User: How does this antibody Fv sit on its target, an Ig-like domain of zebrafish Protogenin A?

Target: STFTQQPASIIVMEGSVARFTCKITATPPPIITWEFNRVTLPLATERITVLPSGVLQIQGVEQRDAGSYRCVAANIVSRRRSTEATLT

Starting design: VH: QVQLQQSGPRLVRPSQTLSLTCAISGDSISNGKYNWSWIRQSPSRGLEWLGRTVLVYEWYDDYAVSVKSRITVNPDTSRNQFTLQLNSVTPEDTALYYCARLVFFNGSNEFYFDYWGQGTLVTVSS VL: QSALTQPASVSGSPGQSITISCTGTSSDVLGDDDVSWYQQHPDKAPKVLLYEVSKRPSGVSSRFSGSKSGNTASLTISGLQAEDQADYHCSSESFSEFLVFGGGTKLTVL

Co-folded model of the target and the binder:
């Protein structure tokens, strides 16, 4: 169980859409969740969602969305955290 | 320079609420790149992380499983402080209590407690 | 019992190197490189020595080094000095409880 794709830091314009992706090879296929500044999503904002694909989507990006994001991949066998990626 | 100054009673009777305050100087409790935690230490259990509060869109709190049903950590932005409330205490809650600031982001993946309060030894006894 | 196991005590003579271990007892901890180490002298709050297994904050002596293999992290103190006599604690992120500490190790300098 190793990440084949770590999330990448991004620079986006205020008001646009930001997306973070991570990929991991694991059996059985893992459930992907996300953290923002070490707090597990979802948060008290509906602009930030995890899509069925596992992609984290942030709509209408605001300055307060800037910070550190990482994904957490879990199945019955193991749990792993990605490296951190920033949104600027 | 950042300082964390603790206050609160040192003796609490069983079944009462333990309340401690951590006043912050040199930084703002609303600084979202830091996490504000309570930790306790006893000879039998060593160091135990108890809970945290942090501002991420709104105030978020998170607690250790062993105390989750009895604990509250509250920020007070007007006084630049945060509190620990632990309900229904027993003698097993006797410990040295610390507040501490957790660094968890600065582009170098830092994750550690960099500033600690002076510690408050709380005895739970009748 | 802590999710992180440390030996209760270790000892060494001045000038020697010693190693303190920290072993995860389940998959809840130490699957990643999220280990920190703290030094605590009597009647003082802990002070961070290492984070992310082996990284030293500014001001921490290079005599302190860290490593991790599997579910065991290690703190090594080289050139042991009298002032190194203290308690040492490891910590890890926890999937179930955010952060856990090991039980602590008392280092005696002979």
């Amino acid at each position: 169980s190793t990440f084949t794709q770590q999330p990448a830091s991004i620079i986006v314009m205020e008001g646009s859409v930001a997306r973070f992706t991570c990929k991991i090879t694991a059996t059985p296929p893992p459930i992907i969740t996300w953290e923002f500044n070490r707090v597990t999503l979802p948060l008290a904002t509906e602009r930030i969602t995890v899509l069925p694909s596992g992609v984290l989507q942030i709509q209408g990006v605001e300055q307060r969305d800037a910070g550190s994001y990482r994904c957490v991949a879990a199945n019955i066998v193991s749990r792993r955290r990605s490296t951190e990626a920033t949104l600027t | 320079q950042v300082q964390l100054q603790q206050s609160g009673p040192r003796l609490v009777r069983p079944s009462q609420t333990l309340s401690l305050t951590c006043a912050i100087s040199g930084d703002s409790i609303s600084n979202g790149k830091y996490n504000w935690s309570w930790i306790r230490q006893s000879p039998s259990r060593g160091l135990e992380w108890l809970g945290r509060t942090v501002l991420v869109y709104e105030w978020y709190d998170d607690y250790a499983v062993s105390v989750k049903s009895r604990i509250t950590v509250n920020p007070d932005t007007s006084r630049n402080q945060f509190t620990l409330q632990l309900n229904s205490v027993t003698p097993e809650d006797t410990a040295l209590y610390y507040c501490a600031r957790l660094v968890f982001f600065n582009g170098s993946n830092e994750f550690y407690f960099d500033y600690w309060g002076q510690g408050t030894l709380v005895t739970v006894s009748s | 019992q802590s999710a992180l196991t440390q030996p209760a005590s270790v000892s060494g003579s001045p000038g020697q190197s010693i190693t303190i271990s920290c072993t995860g007892t389940s998959s809840d901890v130490l699957g990643d490189d999220d280990v920190s180490w703290y030094q605590q002298h009597p009647d003082k709050a802990p002070k961070v020595l290492l984070y992310e297994v082996s990284k030293r904050p500014s001001g921490v002596s290079s005599r302190f080094s860290g490593s991790k293999s599997g579910n065991t992290a290690s703190l090594t103190i080289s050139g042991l000095q009298a002032e190194d006599q203290a308690d040492y604690h490891c910590s890890s992120e926890s999937f179930s409880e955010f952060l856990v500490f090991g039980g602590g190790t008392k280092l005696t300098v002979l």

Model: Heavy Y57 in CDR-H2 lies against target F36, L43, T45, I48 and R64 and hydrogen-bonds to D65. Heavy F104 and F111 in CDR-H3 meet target R38, while light-chain acids and light F95 engage nearby arginines. Structures and binding effects here are all computed predictions, not measurements. Numbering is sequential along each chain, and residues not marked heavy or light are the target's.

User: Is a variant with heavy F111Q, light D32W and light E93W a weaker or stronger partner?

Model: Far weaker, the prediction says. Light D32 forms salt bridges with R80 and R81, light E93 with R38, R70 and R81, and heavy F111 rests on R38. The variant finds no reliable pose, plausibly because tryptophans cannot balance those charges.

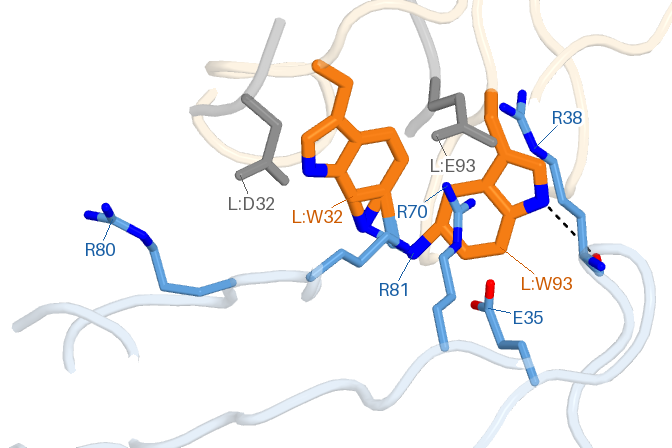
Light E93W and D32W near target R38, R70, R80 and R81, with old side chains gray, new ones orange and the target blue. These views use one predicted model apiece and draw its polar contacts as dashes; the description keeps to bonds found in a majority of the models.

User: Does binding survive light F95P intact?

Model: No, it is predicted to weaken. This CDR-L3 ring covers R79, R80 and R81. Proline only grazes R79 and R81, and the pose shifts, suggesting these long side chains want a broad surface.

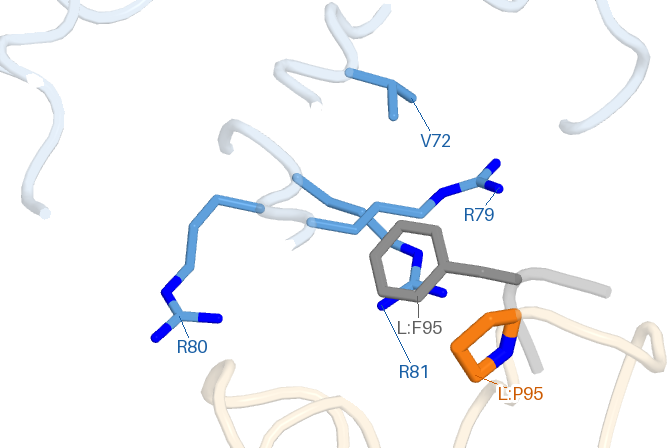
Light F95P beside target R79, R80 and R81.

User: Suppose heavy R52Y, heavy F111Q and light F98W were present. Would this be a poorer binder?

Model: Yes, a poorer one, as modelled. Heavy R52 hydrogen-bonds to the R38 backbone, heavy F111 leans on R38, and light F98 brushes it. Disturbing all three may unsettle that arginine, though the new pose is uncertain.

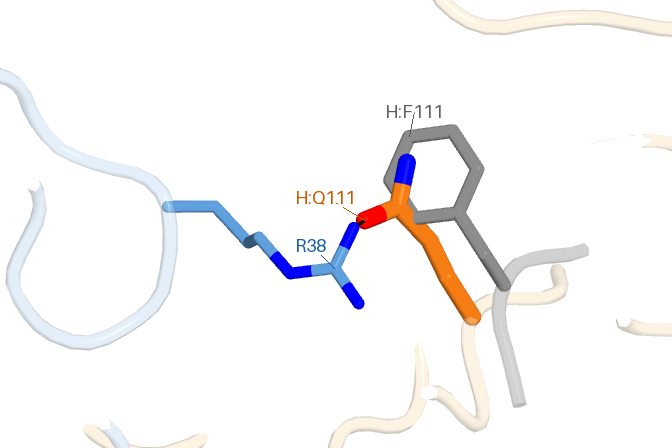
Heavy F111Q beside target R38.

User: Would swapping in heavy Y57K, N109K and F111Q be an upgrade?

Model: No, a large predicted downgrade. The rings against F36 and R38 disappear, while heavy N109 has only glancing contacts to lose. No dependable pose emerges, and no single mutation can be blamed.

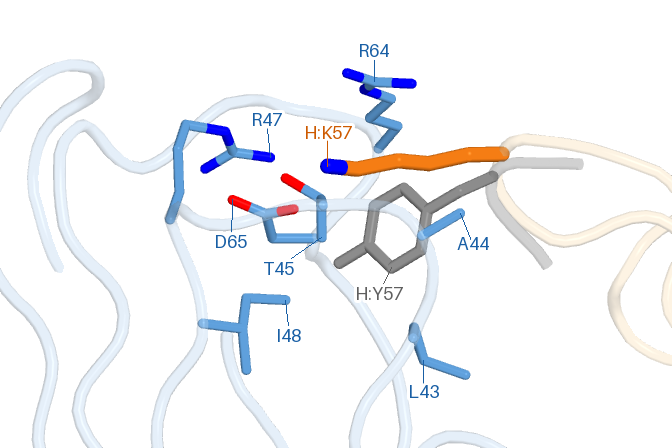
Heavy Y57K laid onto the earlier pose, near target L43, I48, R64 and D65.

User: In what direction, if any, would heavy V54R move binding?

Model: Sharply downward, by prediction. This CDR-H2 valine only skims V39, so lost contact explains little. Arginine may be too bulky or too positive here, but there is no trustworthy pose to check.

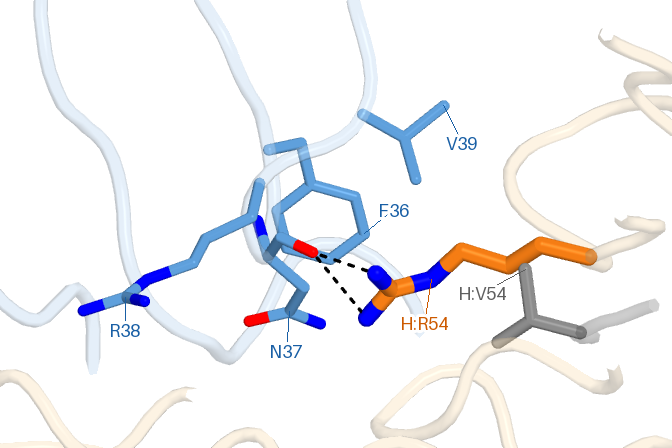
Heavy V54R near target R38 and V39.

User: Is a variant with heavy R52G, heavy F104S and light F95Y poorer than the reference, the best design so far?

Model: Yes, it is expected to be poorer. It gives up the side chain bonding to the R38 backbone and the ring against N37 and R38. With the pose unresolved, the tyrosine's effect is unknown.

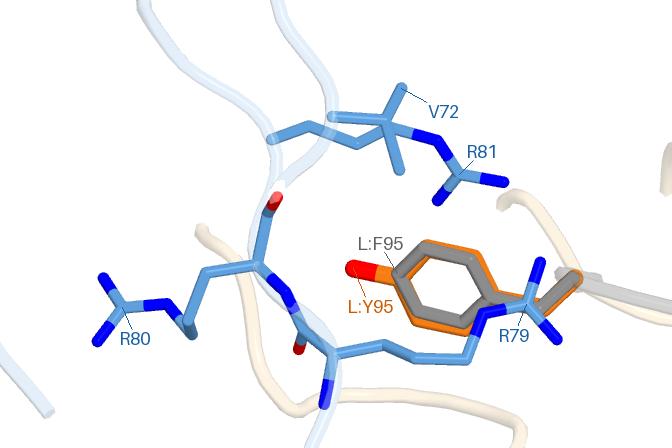
Light F95Y near target R79, R80 and R81.

User: Do heavy Y57F, light F95S and light F98T make a weaker or stronger partner?

Model: Much weaker in the model, with no settled pose. Phenylalanine lacks the hydroxyl to bond with D65, and serine is probably too small to cover R79 through R81. Light F98 has little contact to lose.

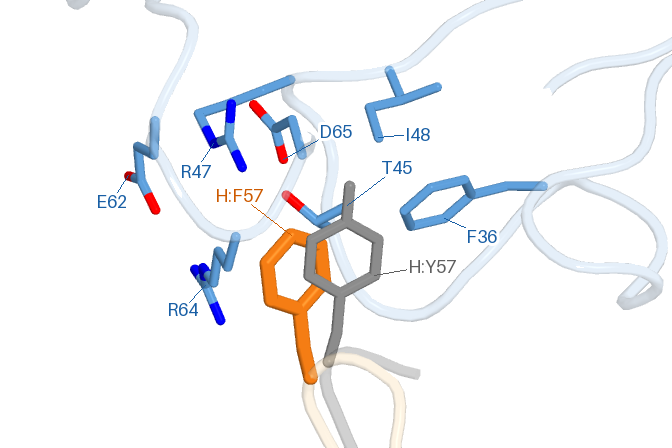
Heavy Y57F laid onto the earlier pose, near target F36, R64 and D65.

User: Does binding survive heavy N109R intact?

Model: Yes, intact, as predicted. This CDR-H3 asparagine grazes R38 and E84, and arginine just as lightly touches R38 and R81 through T83. The position seems peripheral, and the starting design remains the reference.

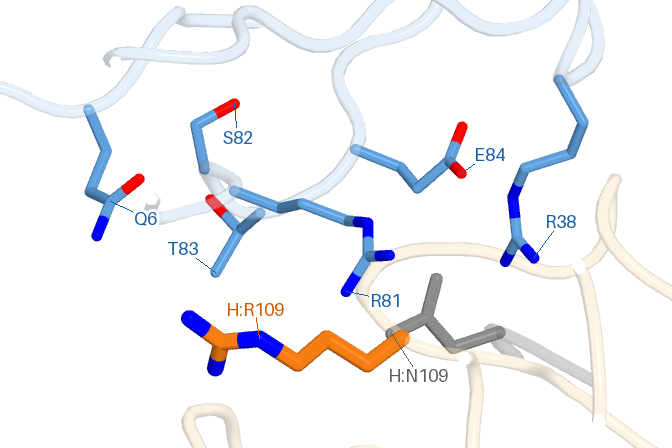
Heavy N109R near target R38, R81 and E84.

User: With heavy N35F, light S96D and light E97P, would it become a poorer binder?

Model: No, a better one, by prediction. None of the original residues steadily touches the target. Now heavy F35 in CDR-H1 lies against R38 and V39, perhaps filling a gap, light D96 grazes R79, and light P97 stays clear. Heavy F104 also reaches S68 and E84, although light D32 and D34 lose their salt bridges to target R81. All three mutations carry forward, sharing the credit.

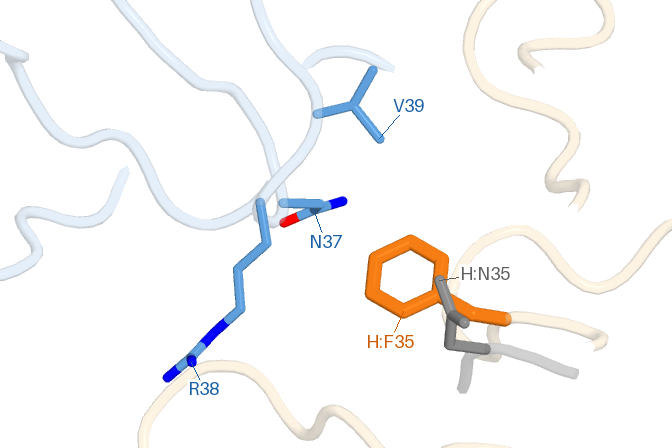
Heavy N35F beside target N37, R38 and V39.

User: Suppose someone swapped in heavy Y60K. Would that be an upgrade?

Model: Yes, a predicted upgrade. The CDR-H2 tyrosine rests on V39. Lysine keeps that contact, adds L43 and hydrogen-bonds to the P42 backbone, so its flexible reach may suit this loop. Heavy R52 loses its bond to R38, but this becomes the reference.

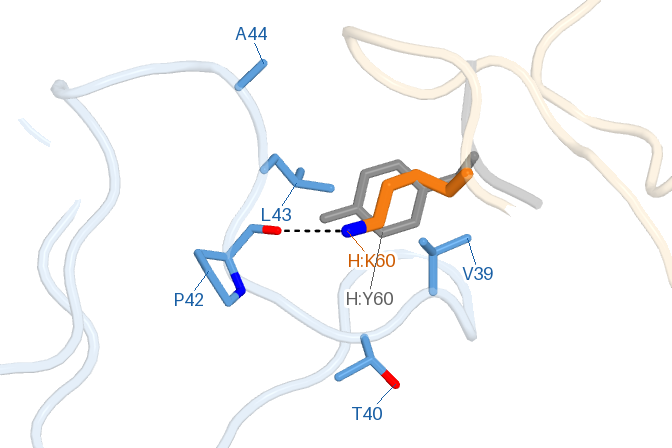
Heavy Y60K beside target V39, P42 and L43.

User: Which way, if any, would heavy K60F, light D32W and light F95M move binding?

Model: Downward, as computed. Heavy F60 trades L43 and the P42 bond for T40, light W32 trades an R80 salt bridge for contact with R81, and light M95 loses V72 and R80. Heavy R52 regains its bond, apparently not enough.

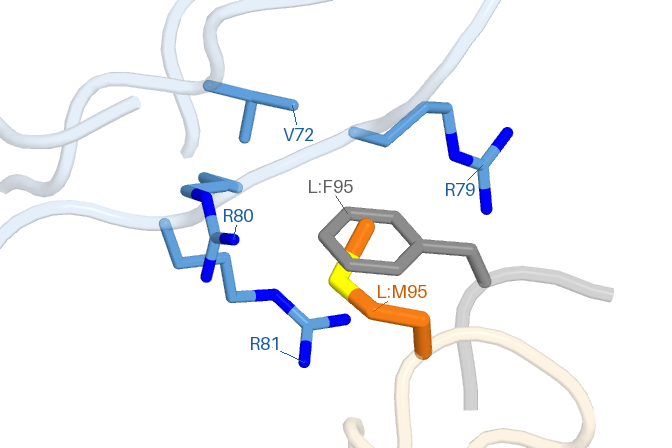
Light F95M near target V72, R79, R80 and R81.

User: Is a variant with heavy N106G, light S94G and light F98L poorer than the reference?

Model: No, it is predicted to be better. Light G94 makes a backbone hydrogen bond to R81, which the reference's serine only brushes, and heavy R52 bonds to R38 again. Heavy G106 eases off S68, and light L98 grazes R81 instead of R38. Smaller side chains may let the loops settle. All three carry forward.

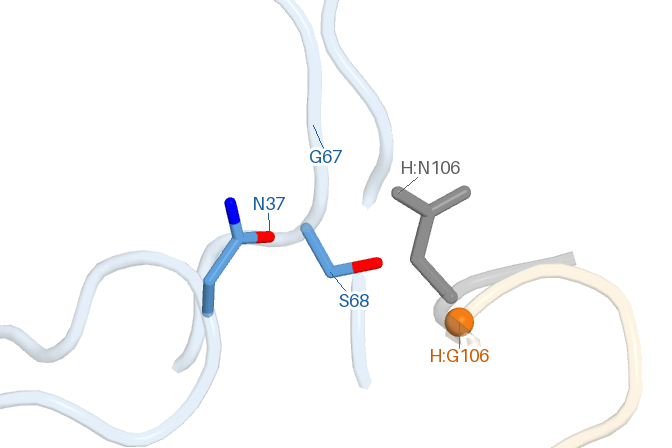
Heavy N106G near target N37, G67 and S68.

User: Do heavy Y57K, heavy K60F and light G94W give a weaker or stronger partner?

Model: Far weaker, the model suggests, with no reliable pose. This step replaces the ring against F36, the lysine along V39 and L43, and the glycine bonded to R81. Any of these could contribute.

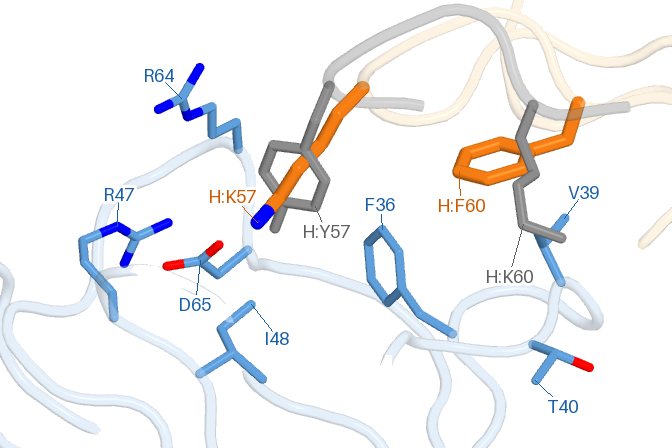
Heavy Y57K and K60F near target F36, V39, R64 and D65.

User: Does binding survive heavy F104D, heavy F111V and light G94R intact?

Model: No, predicted binding weakens greatly. Heavy D104 gains a salt bridge to R38 but loses N37, S68 and E84, and heavy V111 hardly reaches R38. Light R94 keeps the backbone bond. New CDR-H3 backbone bonds apparently cannot offset the lost ring contacts and the broken salt bridges of light D28 and D34.

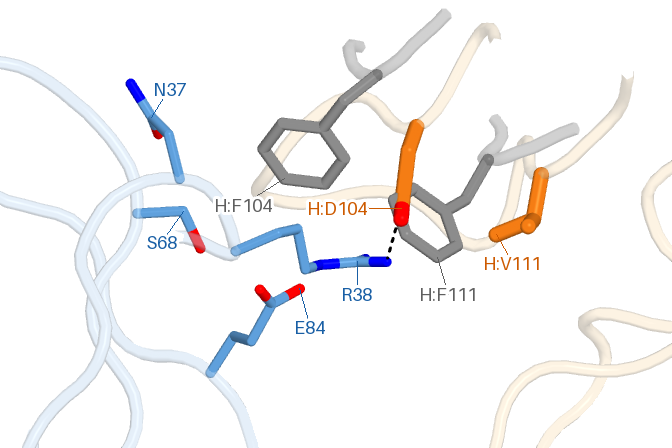
Heavy F104D and F111V near target N37, R38, S68 and E84.

User: Would heavy Y57R, light G94A and light F95L make it a poorer binder?

Model: Yes, far poorer, as modelled. Heavy R57 pairs with D65 but loses L43, T45 and I48 and sits near R47 and R64, which probably repel it. Light L95 loses V72 and R80, while light A94 keeps the backbone bond.

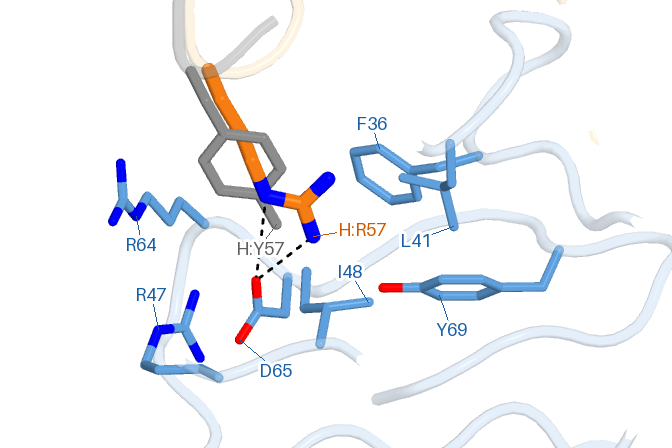
Heavy Y57R near target F36, R47, R64 and D65.

User: Would heavy E58R, light G31N and light L98D be an upgrade?

Model: No, a predicted downgrade. Heavy E58 rests on A44, which arginine scarcely touches. Yet light N31 gains R80, light D28 gains contact with S78 and R79, and light D98 still grazes R81, so the contacts do not clearly explain the decline.

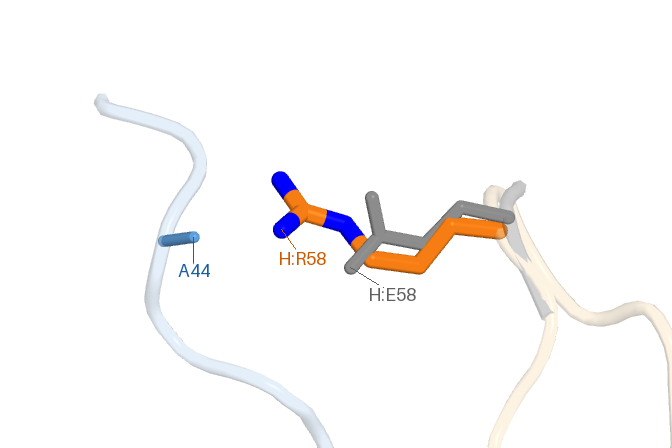
Heavy E58R beside target A44.

User: Where, if anywhere, would heavy V56L, heavy E58F and light E93Y move binding?

Model: Downward, by prediction. Heavy L56 adds V39 and heavy F58 keeps A44. Light Y93 exchanges salt bridges with R38 and R70 for backbone-mediated hydrogen bonds. The lost charge may matter, even though light D32 and D34 form new salt bridges.

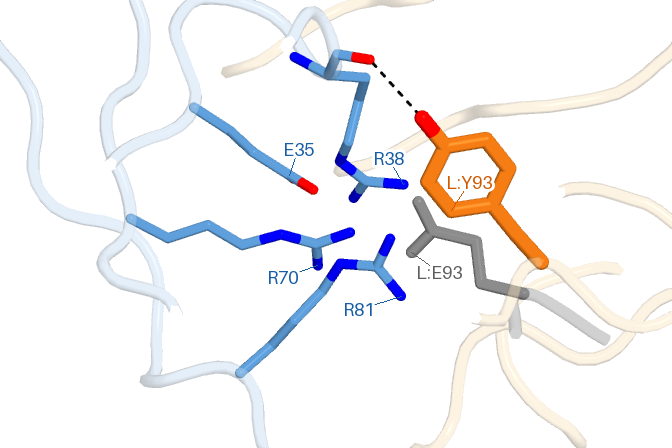
Light E93Y near target E35, R38, R70 and R81.

User: Which design comes out best overall?

Model: The one carrying heavy N35F, Y60K and N106G with light S94G, S96D, E97P and F98L. It is predicted to bind far better than the start, with a confidently modelled interface.

Final design: VH: QVQLQQSGPRLVRPSQTLSLTCAISGDSISNGKYFWSWIRQSPSRGLEWLGRTVLVYEWKDDYAVSVKSRITVNPDTSRNQFTLQLNSVTPEDTALYYCARLVFFGGSNEFYFDYWGQGTLVTVSS VL: QSALTQPASVSGSPGQSITISCTGTSSDVLGDDDVSWYQQHPDKAPKVLLYEVSKRPSGVSSRFSGSKSGNTASLTISGLQAEDQADYHCSSEGFDPLLVFGGGTKLTVL

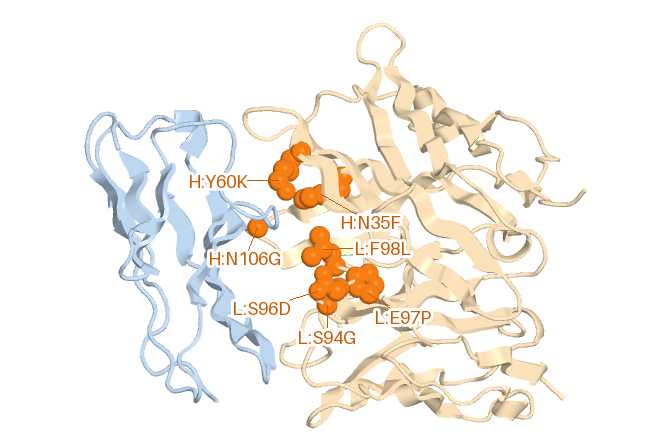
The final complex, with the target pale blue, the binder pale orange and the changed side chains as orange spheres.

User: What does this target want from a binder?

Model: The predictions favor aromatic rings and acids around its arginines: phenylalanines at heavy 35, 104 and 111 against R38, another at light 95 across R79 through R81, and acids at light 28, 34 and 93 pairing with R79, R38 and R70. They also favor tyrosine at heavy 57 between F36 and D65, lysine at heavy 60 along V39 and L43, and backbone-mediated bonds from heavy R52 and light G94.

They disfavor arginine at heavy 54 and proline at light 95. On the less direct evidence of combined mutations, they also argue against positive charge at heavy 57, removing the CDR-H3 rings against R38, or replacing the light chain's salt-bridging acids with aromatics.